Student: Let's work through an antibody Fv against the YtzH-like protein from Scopulibacillus. Here are the sequences, with HC and LC for the antibody's heavy and light chains and residues numbered straight along each chain.

Target: MAFLVLSHQHQMNLIRDIINSHQSDGTARLAEFEQLYRSANSLITQQQANHQLNQTLQSISSYSEQAMNLNTYDGHLQNNKNNFQGWLDTLQ

Starting design: VH: EVQLVQSGAEVKKPGSSVKVSCKASGYTSNNFLIHWVRQAPGQSLEWIGYIHTQFGNTDYNQKFKNRATLTVDNPTNTAYMELSSLRSEDTAFYYCVNPTFYVSYWGQGTLVTVSS VL: DIQLTQSPSTLSASVGDRVTITCRASESVYKYDINQLTWFQQKPGKAPKLLMYAGSILHSGVPSRFSGSGSGTEFTLTISSLQPDDFATYYCQQRNFRSWSFGQGTKVEVK

Modelled complex:
């Protein structure tokens, strides 16, 4: 079964969708950060990503982990606003 | 490129307080976590707590909750760990740590000695 | 509050020996689809160095003689052929957003 391949592409799409939403809406929910964390870590541990993609996934994992320690998220999104486009470019 | 530089060794008397500093450099933003860990000589590592450097959010190991205070000074990019009501069993190396799941940046350690 | 128990606490070995260290967690560390378990190596007078993450994935630059296995509550670190540089203390760590925990350490000594 090619489950690993399907999981990779679907997780990439999910990460992109959530980061796009954070960039465009400026709002977020805890569940979105939990999903970013799961998906980014899963992709890193599958060891299929090149060096640049791995660095971006590690950044997204850290972005998510930091938010999961907060009660509100708008300040966190604002502080990361300049990172979103670079992450999205690498996730293509 | 990330560096955590801690303040120097301290000798304290029982009942006093100590405040250890941890200056972070090499980051492009101050939007990260600093954890504090200690290790008594010959003993295991022990988690004290963390602070989010941008927002000041903290959480503590229950053992230290009433004696440890974690703070940050954002203009200087410096985190602080203060431990009060010191006792001899608080003698340890104290480390600040910037973890990611995949990389851990450790300060050089600060020896705090508590003796009468 | 997750407790980690390592065994053995001390291990005497010679260069070339196969060394096995275990770490048991009081509850599963598998969360968010990953084992939240890290292995560190520490030499006297030095801060710990990251050895493995996710229970089995080598940190960059770690020799391939190190391997890890396990999931959930039981984890094993193996050194297939001990080298002089490997005499050190090894710690397992769990970390999640609530707390960190460390095992008590396993000291690997020259026999």

How does this design sit on its target?

Tutor: In the model it lies across helices, with the light chain at one end and the heavy chain at the other. LC Y32 packs on target E34, Y37, R38 and M68, while LC D33 rests on R38 and LC I34 on N41 and T45. HC F55 packs on L70, G75 and H76, with HC H52 also on L70. HC Y102 hydrogen-bonds to N41. Bear in mind that both the structures and the binding effects here are computed, not measured, and may be mistaken.

Student: Take HC F55N/LC Y32R first, one mutation in CDR-H2 and one in CDR-L1. What happens?

Tutor: The variant is predicted to weaken binding greatly, so the starting design remains the baseline. Two aromatic side chains that cover target residues at opposite ends of the interface are replaced by polar asparagine and charged arginine, and the model can no longer place either one reliably. Arginine may also be repelled by target R38, which Y32 packs against. The two mutations came together, so the loss can't be assigned to either.

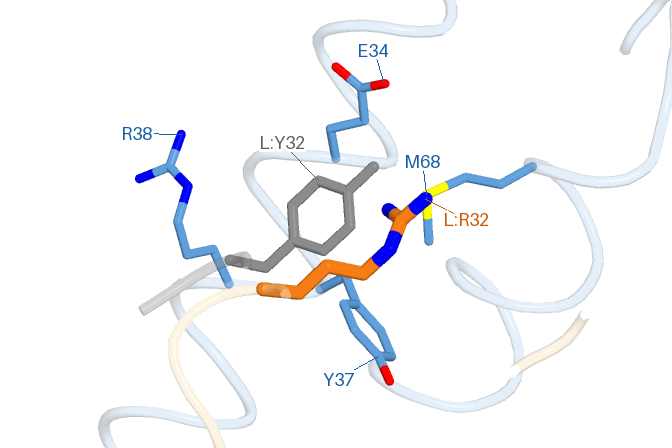
LC Y32R, with the old side chain in gray, the new one in orange and target residues E34, Y37, R38 and M68 in blue. Here and below, any dashes link polar atoms that lie close in one sampled model; only those that persist from model to model count as bonds in the text.

Student: What about HC L33Y, in CDR-H1?

Tutor: It is predicted to be neutral, and the baseline stays. Leucine makes only slight contact with target Q66 and N69. Tyrosine packs on both and hydrogen-bonds to the backbone of Q66, yet HC Y50 loses its packing on N69 and HC F55 its packing on H76. The gains and losses may simply cancel.

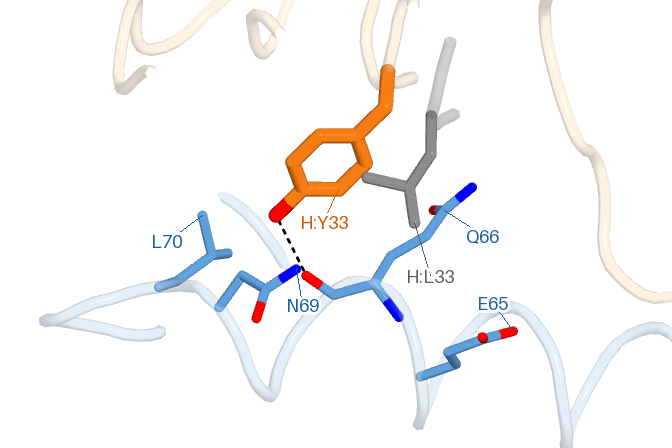
HC L33Y near target residues E65, Q66, N69 and L70.

Student: Next is LC K31G/D33E, a pair in CDR-L1.

Tutor: This variant is predicted to strengthen binding and becomes the baseline. Position 31 has no lasting target contact before or after. At 33 the acid is kept but lengthened: aspartate packs on target R38 alone, glutamate on R38, N41 and S42. The longer side chain probably helps by reaching more of the helix while keeping a negative charge near R38, though K31G could contribute too. LC Y32's backbone also gains a hydrogen bond to N41, while LC I57 loses its packing on T45.

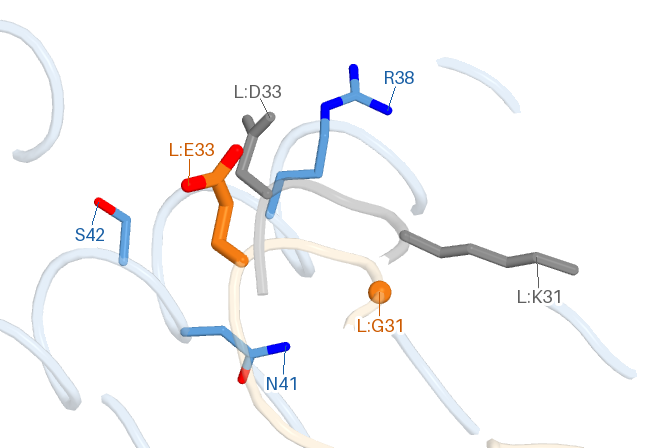
LC K31G and D33E near target residues R38, N41 and S42.

Student: Now HC F101W/LC Y32I, in CDR-H3 and CDR-L1?

Tutor: The modelled interaction gets much weaker, and the baseline is kept. HC F101 has only a slight contact with target S59 at this stage, whereas LC Y32 packs on E34, Y37, R38 and M68. Neither replacement gets a trustworthy position. Isoleucine is greasy but not aromatic, so it may cover that patch less well; the tryptophan could equally be at fault.

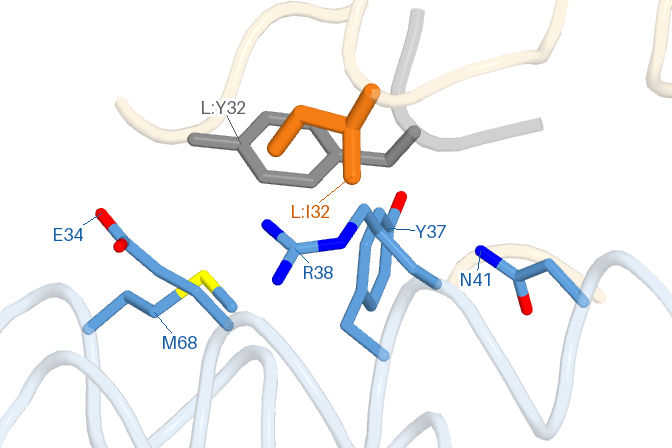
LC Y32I near target residues E34, Y37, R38, N41 and M68.

Student: And LC Y32K/F97Q, which changes CDR-L1 and CDR-L3?

Tutor: Highly deleterious, according to the prediction, so the baseline doesn't move. Y32 covers its usual four target residues, and F97 packs on E65 and M68 while its backbone hydrogen-bonds to N69. The variant has no dependable pose for lysine or glutamine. Swapping two aromatics for polar side chains likely costs packing, and lysine brings a positive charge towards R38. How the damage divides between them is unknown.

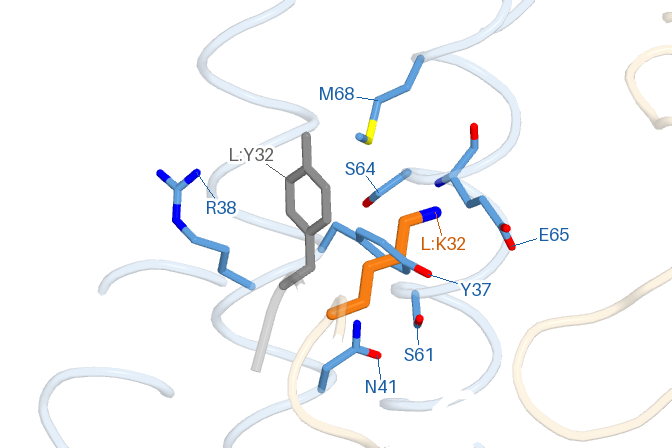
LC Y32K, laid onto the earlier design's pose, near target residues Y37, R38, N41, S61, S64, E65 and M68.

Student: Suppose HC F55 becomes methionine instead, in HC F55M/LC Y32R.

Tutor: Binding is again predicted to weaken greatly, and the baseline holds. Methionine is hydrophobic, unlike the asparagine tried earlier, but the model still can't settle where it goes, and the same is true of the arginine. Charge near target R38 is a plausible problem at LC 32. Since F55 has changed only alongside Y32, its own contribution stays open.

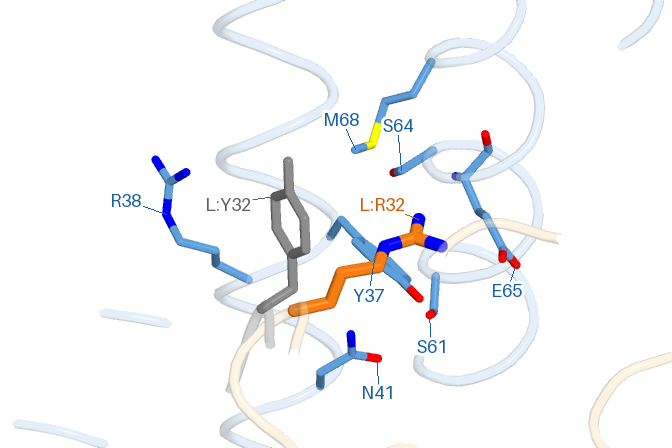
LC Y32R, laid onto the earlier design's pose, near target residues Y37, R38, N41, S61, S64, E65 and M68.

Student: LC I34L, in CDR-L1, looks like a tiny change. Does it matter?

Tutor: It does: the mutation is predicted to be deleterious, so the baseline is unchanged. Isoleucine packs on target N41 and T45, while leucine keeps only N41. The two side chains are equally greasy and differ in where they branch, so shape is the likely reason. This one was made alone, so the effect belongs to it.

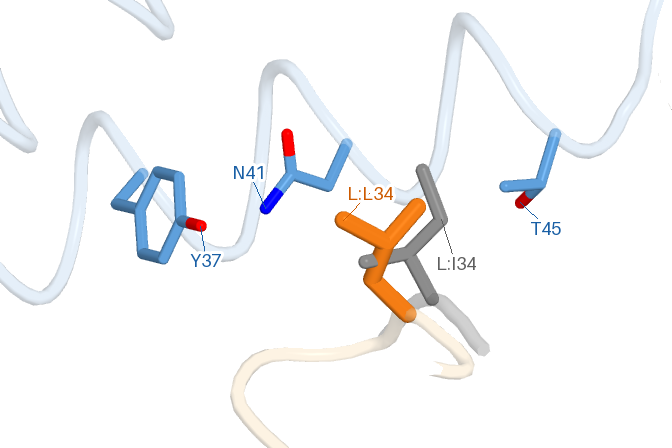
LC I34L near target residues Y37, N41 and T45.

Student: Then HC H52F/V103I, in CDR-H2 and CDR-H3?

Tutor: The modelled interaction gets stronger, and this variant is the new baseline. Histidine at 52 packs on target L70; phenylalanine packs on L70, Q66 and N69. A larger hydrophobic ring beside a leucine is a reasonable explanation. I103 adds no more than a light touch on Q58, but HC F101 now packs on I44 and S61, so either mutation could be helping.

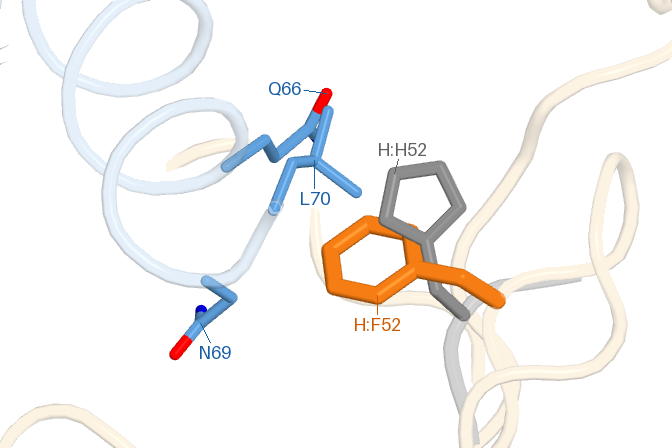
HC H52F near target residues Q66, N69 and L70.

Student: How about HC Y102W/LC E33G, in CDR-H3 and CDR-L1?

Tutor: It is predicted to weaken binding, so the baseline stands. By now HC Y102 only grazes target Y37, having lost the hydrogen bond to N41 seen at the start, and tryptophan does little more. At LC 33, glutamate packs on R38 and S42, while glycine leaves faint contacts. Losing the side chain and its negative charge beside R38 probably hurts, but the tryptophan may share the blame.

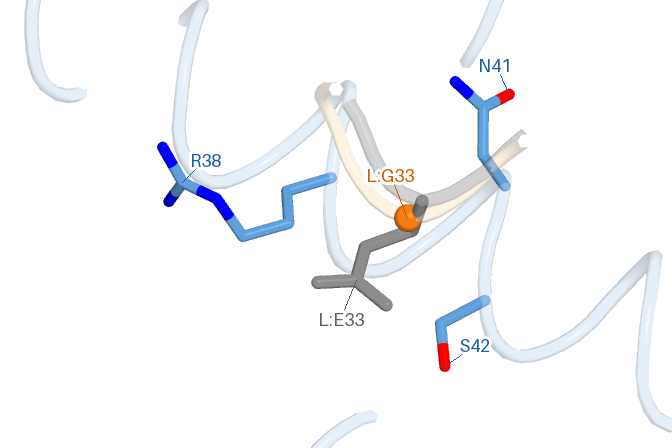
LC E33G near target residues R38, N41 and S42.

Student: Now HC Y102Q, by itself in CDR-H3.

Tutor: It is predicted to be beneficial, and the baseline now carries Q102. The contacts don't say why: tyrosine had only that faint touch on target Y37, and glutamine has no lasting contact at all. What can be said is that a large aromatic isn't needed here.

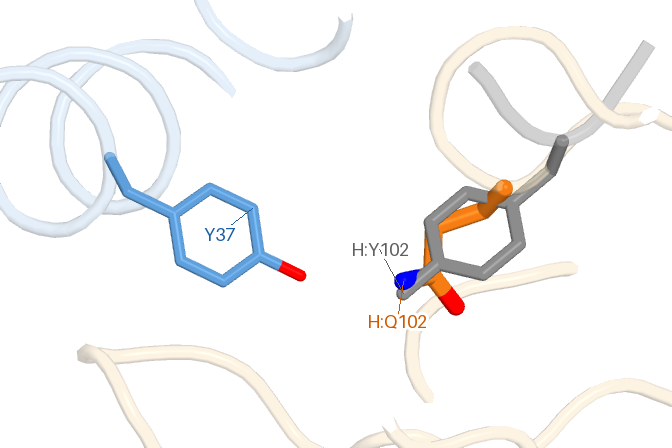
HC Y102Q near target residue Y37.

Student: And HC T100Q, also in CDR-H3?

Tutor: This mutation too is predicted to strengthen binding, and it joins the baseline. Threonine brushes target S62; glutamine makes no steady contact. Both are polar and uncharged, and nothing at the interface accounts for the gain.

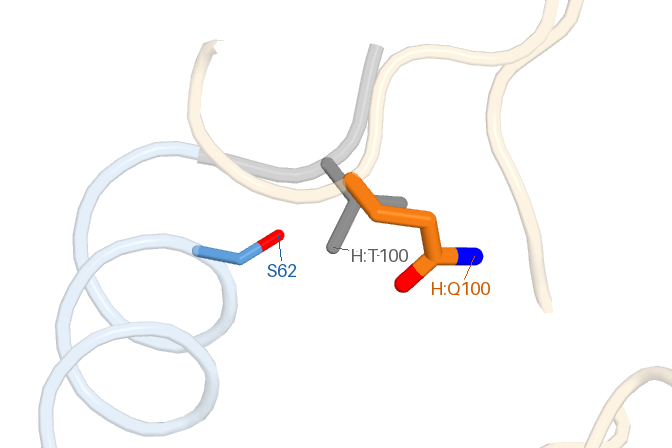
HC T100Q near target residue S62.

Student: What of HC I103A/LC Y53G, in CDR-H3 and the light-chain framework?

Tutor: Binding is predicted to be much weaker, and the baseline remains. LC Y53 hydrogen-bonds to target Q58, and glycine, with no side chain, cannot replace that. HC I103 merely touches Q58, and alanine doesn't reach it. Further off, LC R95 loses its salt bridge with E65 and LC I57 its packing on Q47. The missing tyrosine is a likely cause, but the pair was never separated.

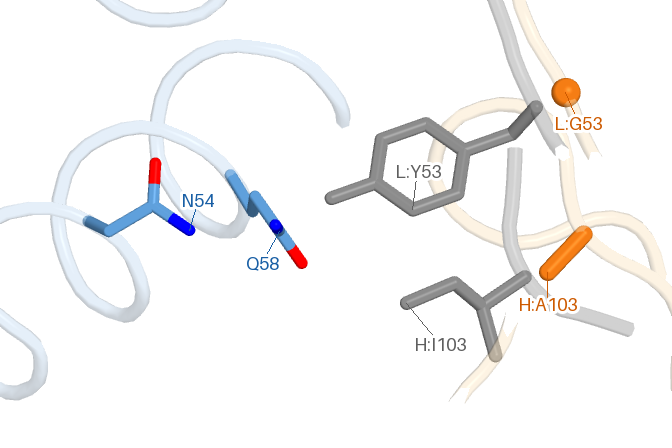
HC I103A and LC Y53G near target residues N54 and Q58.

Student: LC R95L/F97G puts both mutations in CDR-L3. What does it do?

Tutor: It is predicted to be strongly deleterious, leaving the baseline as it was. R95 forms a salt bridge with target E65, and F97 packs on the same residue. Leucine can't pair with that charge, and glycine has no ring to pack. Neither new residue is placed with confidence, and their shares of the loss can't be told apart.

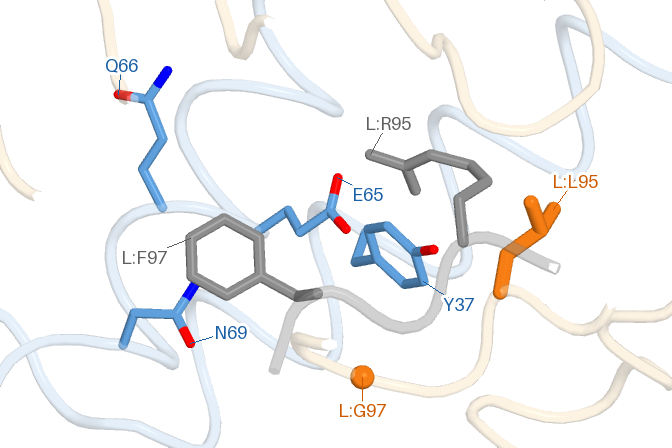
LC R95L and F97G near target residues Y37, E65, Q66 and N69.

Student: HC F101I, alone in CDR-H3?

Tutor: The prediction is a large loss of binding, so the baseline keeps F101. Phenylalanine packs on target I44, Q58 and S61, but isoleucine only skims Q58. The salt bridge between LC R95 and E65 disappears as well, though LC I57 picks up I44. Isoleucine is hydrophobic too, so the missing aromatic ring seems the likeliest reason.

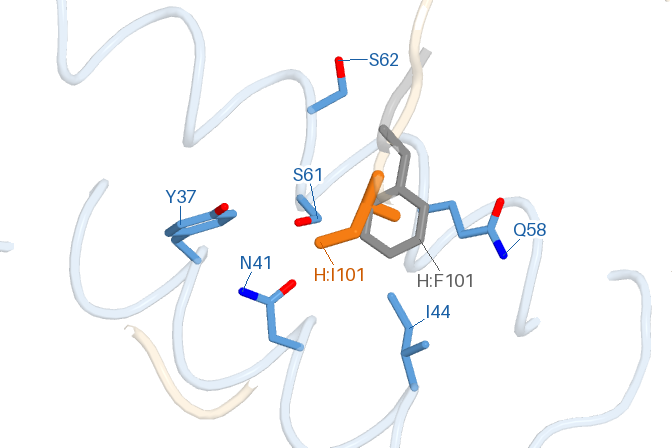
HC F101I near target residues Y37, N41, I44, Q58, S61 and S62.

Student: Would HC F101Y, which keeps the ring, behave differently?

Tutor: It still weakens predicted binding, though less severely than isoleucine, and the baseline is retained. Tyrosine holds on to target Q58 but drops I44 and S61. The added hydroxyl may sit poorly beside greasy I44. LC F97's backbone gains a hydrogen bond to N69, which evidently doesn't make up the difference.

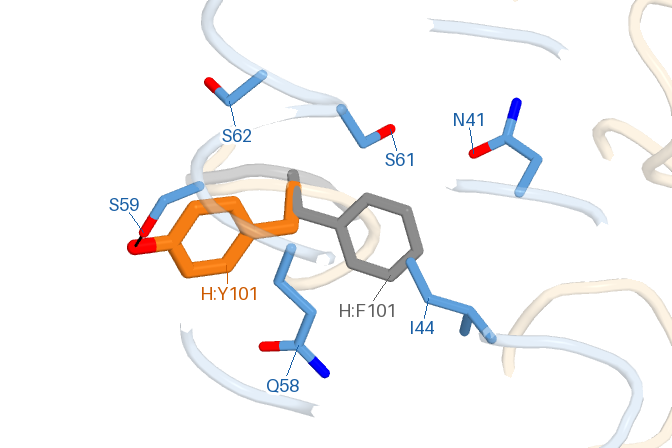
HC F101Y near target residues I44, Q58 and S61, with N41, S59 and S62 also drawn.

Student: The same swap in CDR-L3, then: LC F97Y.

Tutor: Here it is predicted to be neutral, and the baseline keeps phenylalanine. F97 packs on target E65, and Y97 packs on E65 and M68. Both are aromatic, which probably explains why the site accepts either.

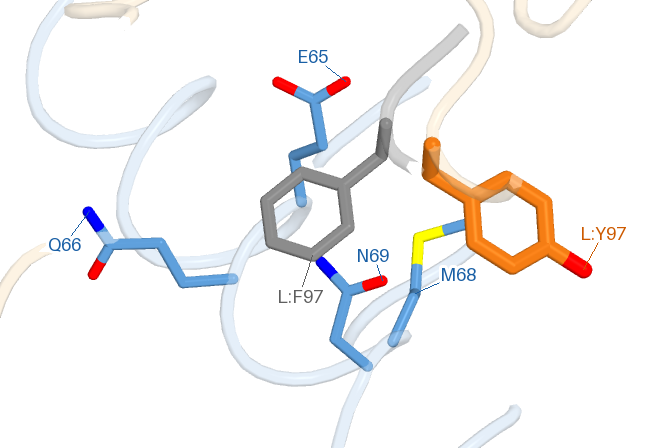
LC F97Y near target residues E65, Q66, M68 and N69.

Student: Last, LC E33D, which puts the original CDR-L1 acid back.

Tutor: It is predicted to weaken binding greatly, so the baseline is final. Aspartate actually forms a salt bridge with target R38, but loses the packing on N41 and S42. LC Y32's backbone hydrogen bond to N41 goes too, and HC F101 shifts off Q58 and S61 onto N41 and T45. The shorter side chain seems to cost more than the salt bridge returns.

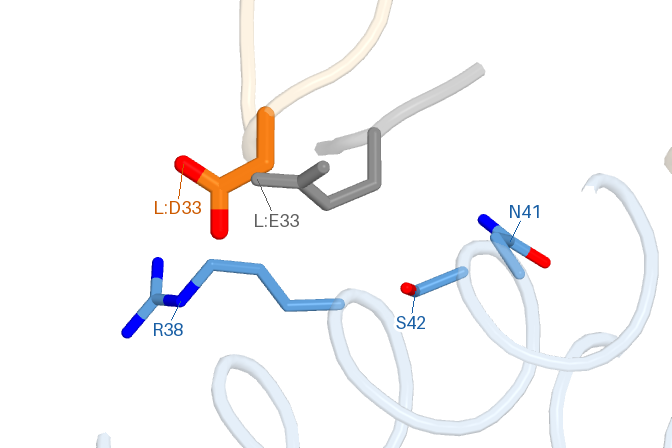
LC E33D near target residues R38, N41 and S42.

Student: So which design comes out on top?

Tutor: The baseline carrying HC H52F/T100Q/Y102Q/V103I and LC K31G/D33E. It is predicted to bind far more strongly than the starting design.

Final design: VH: EVQLVQSGAEVKKPGSSVKVSCKASGYTSNNFLIHWVRQAPGQSLEWIGYIFTQFGNTDYNQKFKNRATLTVDNPTNTAYMELSSLRSEDTAFYYCVNPQFQISYWGQGTLVTVSS VL: DIQLTQSPSTLSASVGDRVTITCRASESVYGYEINQLTWFQQKPGKAPKLLMYAGSILHSGVPSRFSGSGSGTEFTLTISSLQPDDFATYYCQQRNFRSWSFGQGTKVEVK

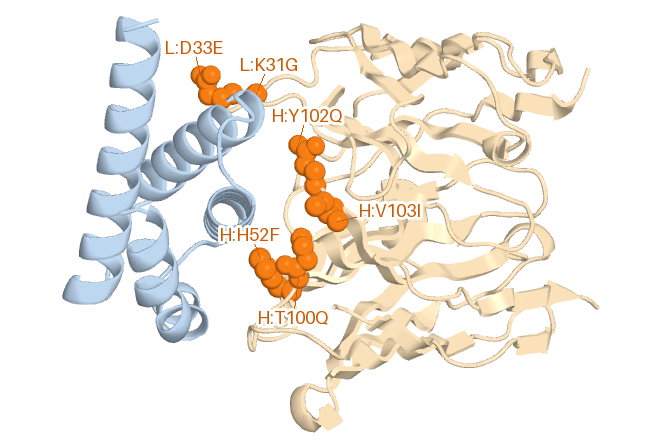
The whole final complex, with the target in pale blue, the binder in pale orange and the side chains that differ from the start as orange spheres.

Student: What does this target want from a binder, then?

Tutor: The predictions favor these features:

At LC 33, they favor glutamate, long enough to reach target R38, N41 and S42; aspartate is worse even with a salt bridge. LC 34 prefers isoleucine to leucine. HC 101 wants phenylalanine on I44, Q58 and S61, since both isoleucine and tyrosine lose out there.

LC 97 accepts phenylalanine or tyrosine. Keep tyrosine at LC 32, over Y37 and R38: arginine, lysine and isoleucine all appear in much weaker variants, though always with a second mutation. For the same reason, keeping HC F55 near L70, LC R95 opposite E65 and LC Y53 by Q58 is prudent rather than proven. Phenylalanine at HC 52, packing near L70, looks promising, but it arrived with V103I.

HC 100 and 102 favor glutamine for reasons the contacts don't reveal. Above all, avoid putting positive charge at LC 32, trimming the acid at LC 33, or giving up the phenylalanine at HC 101.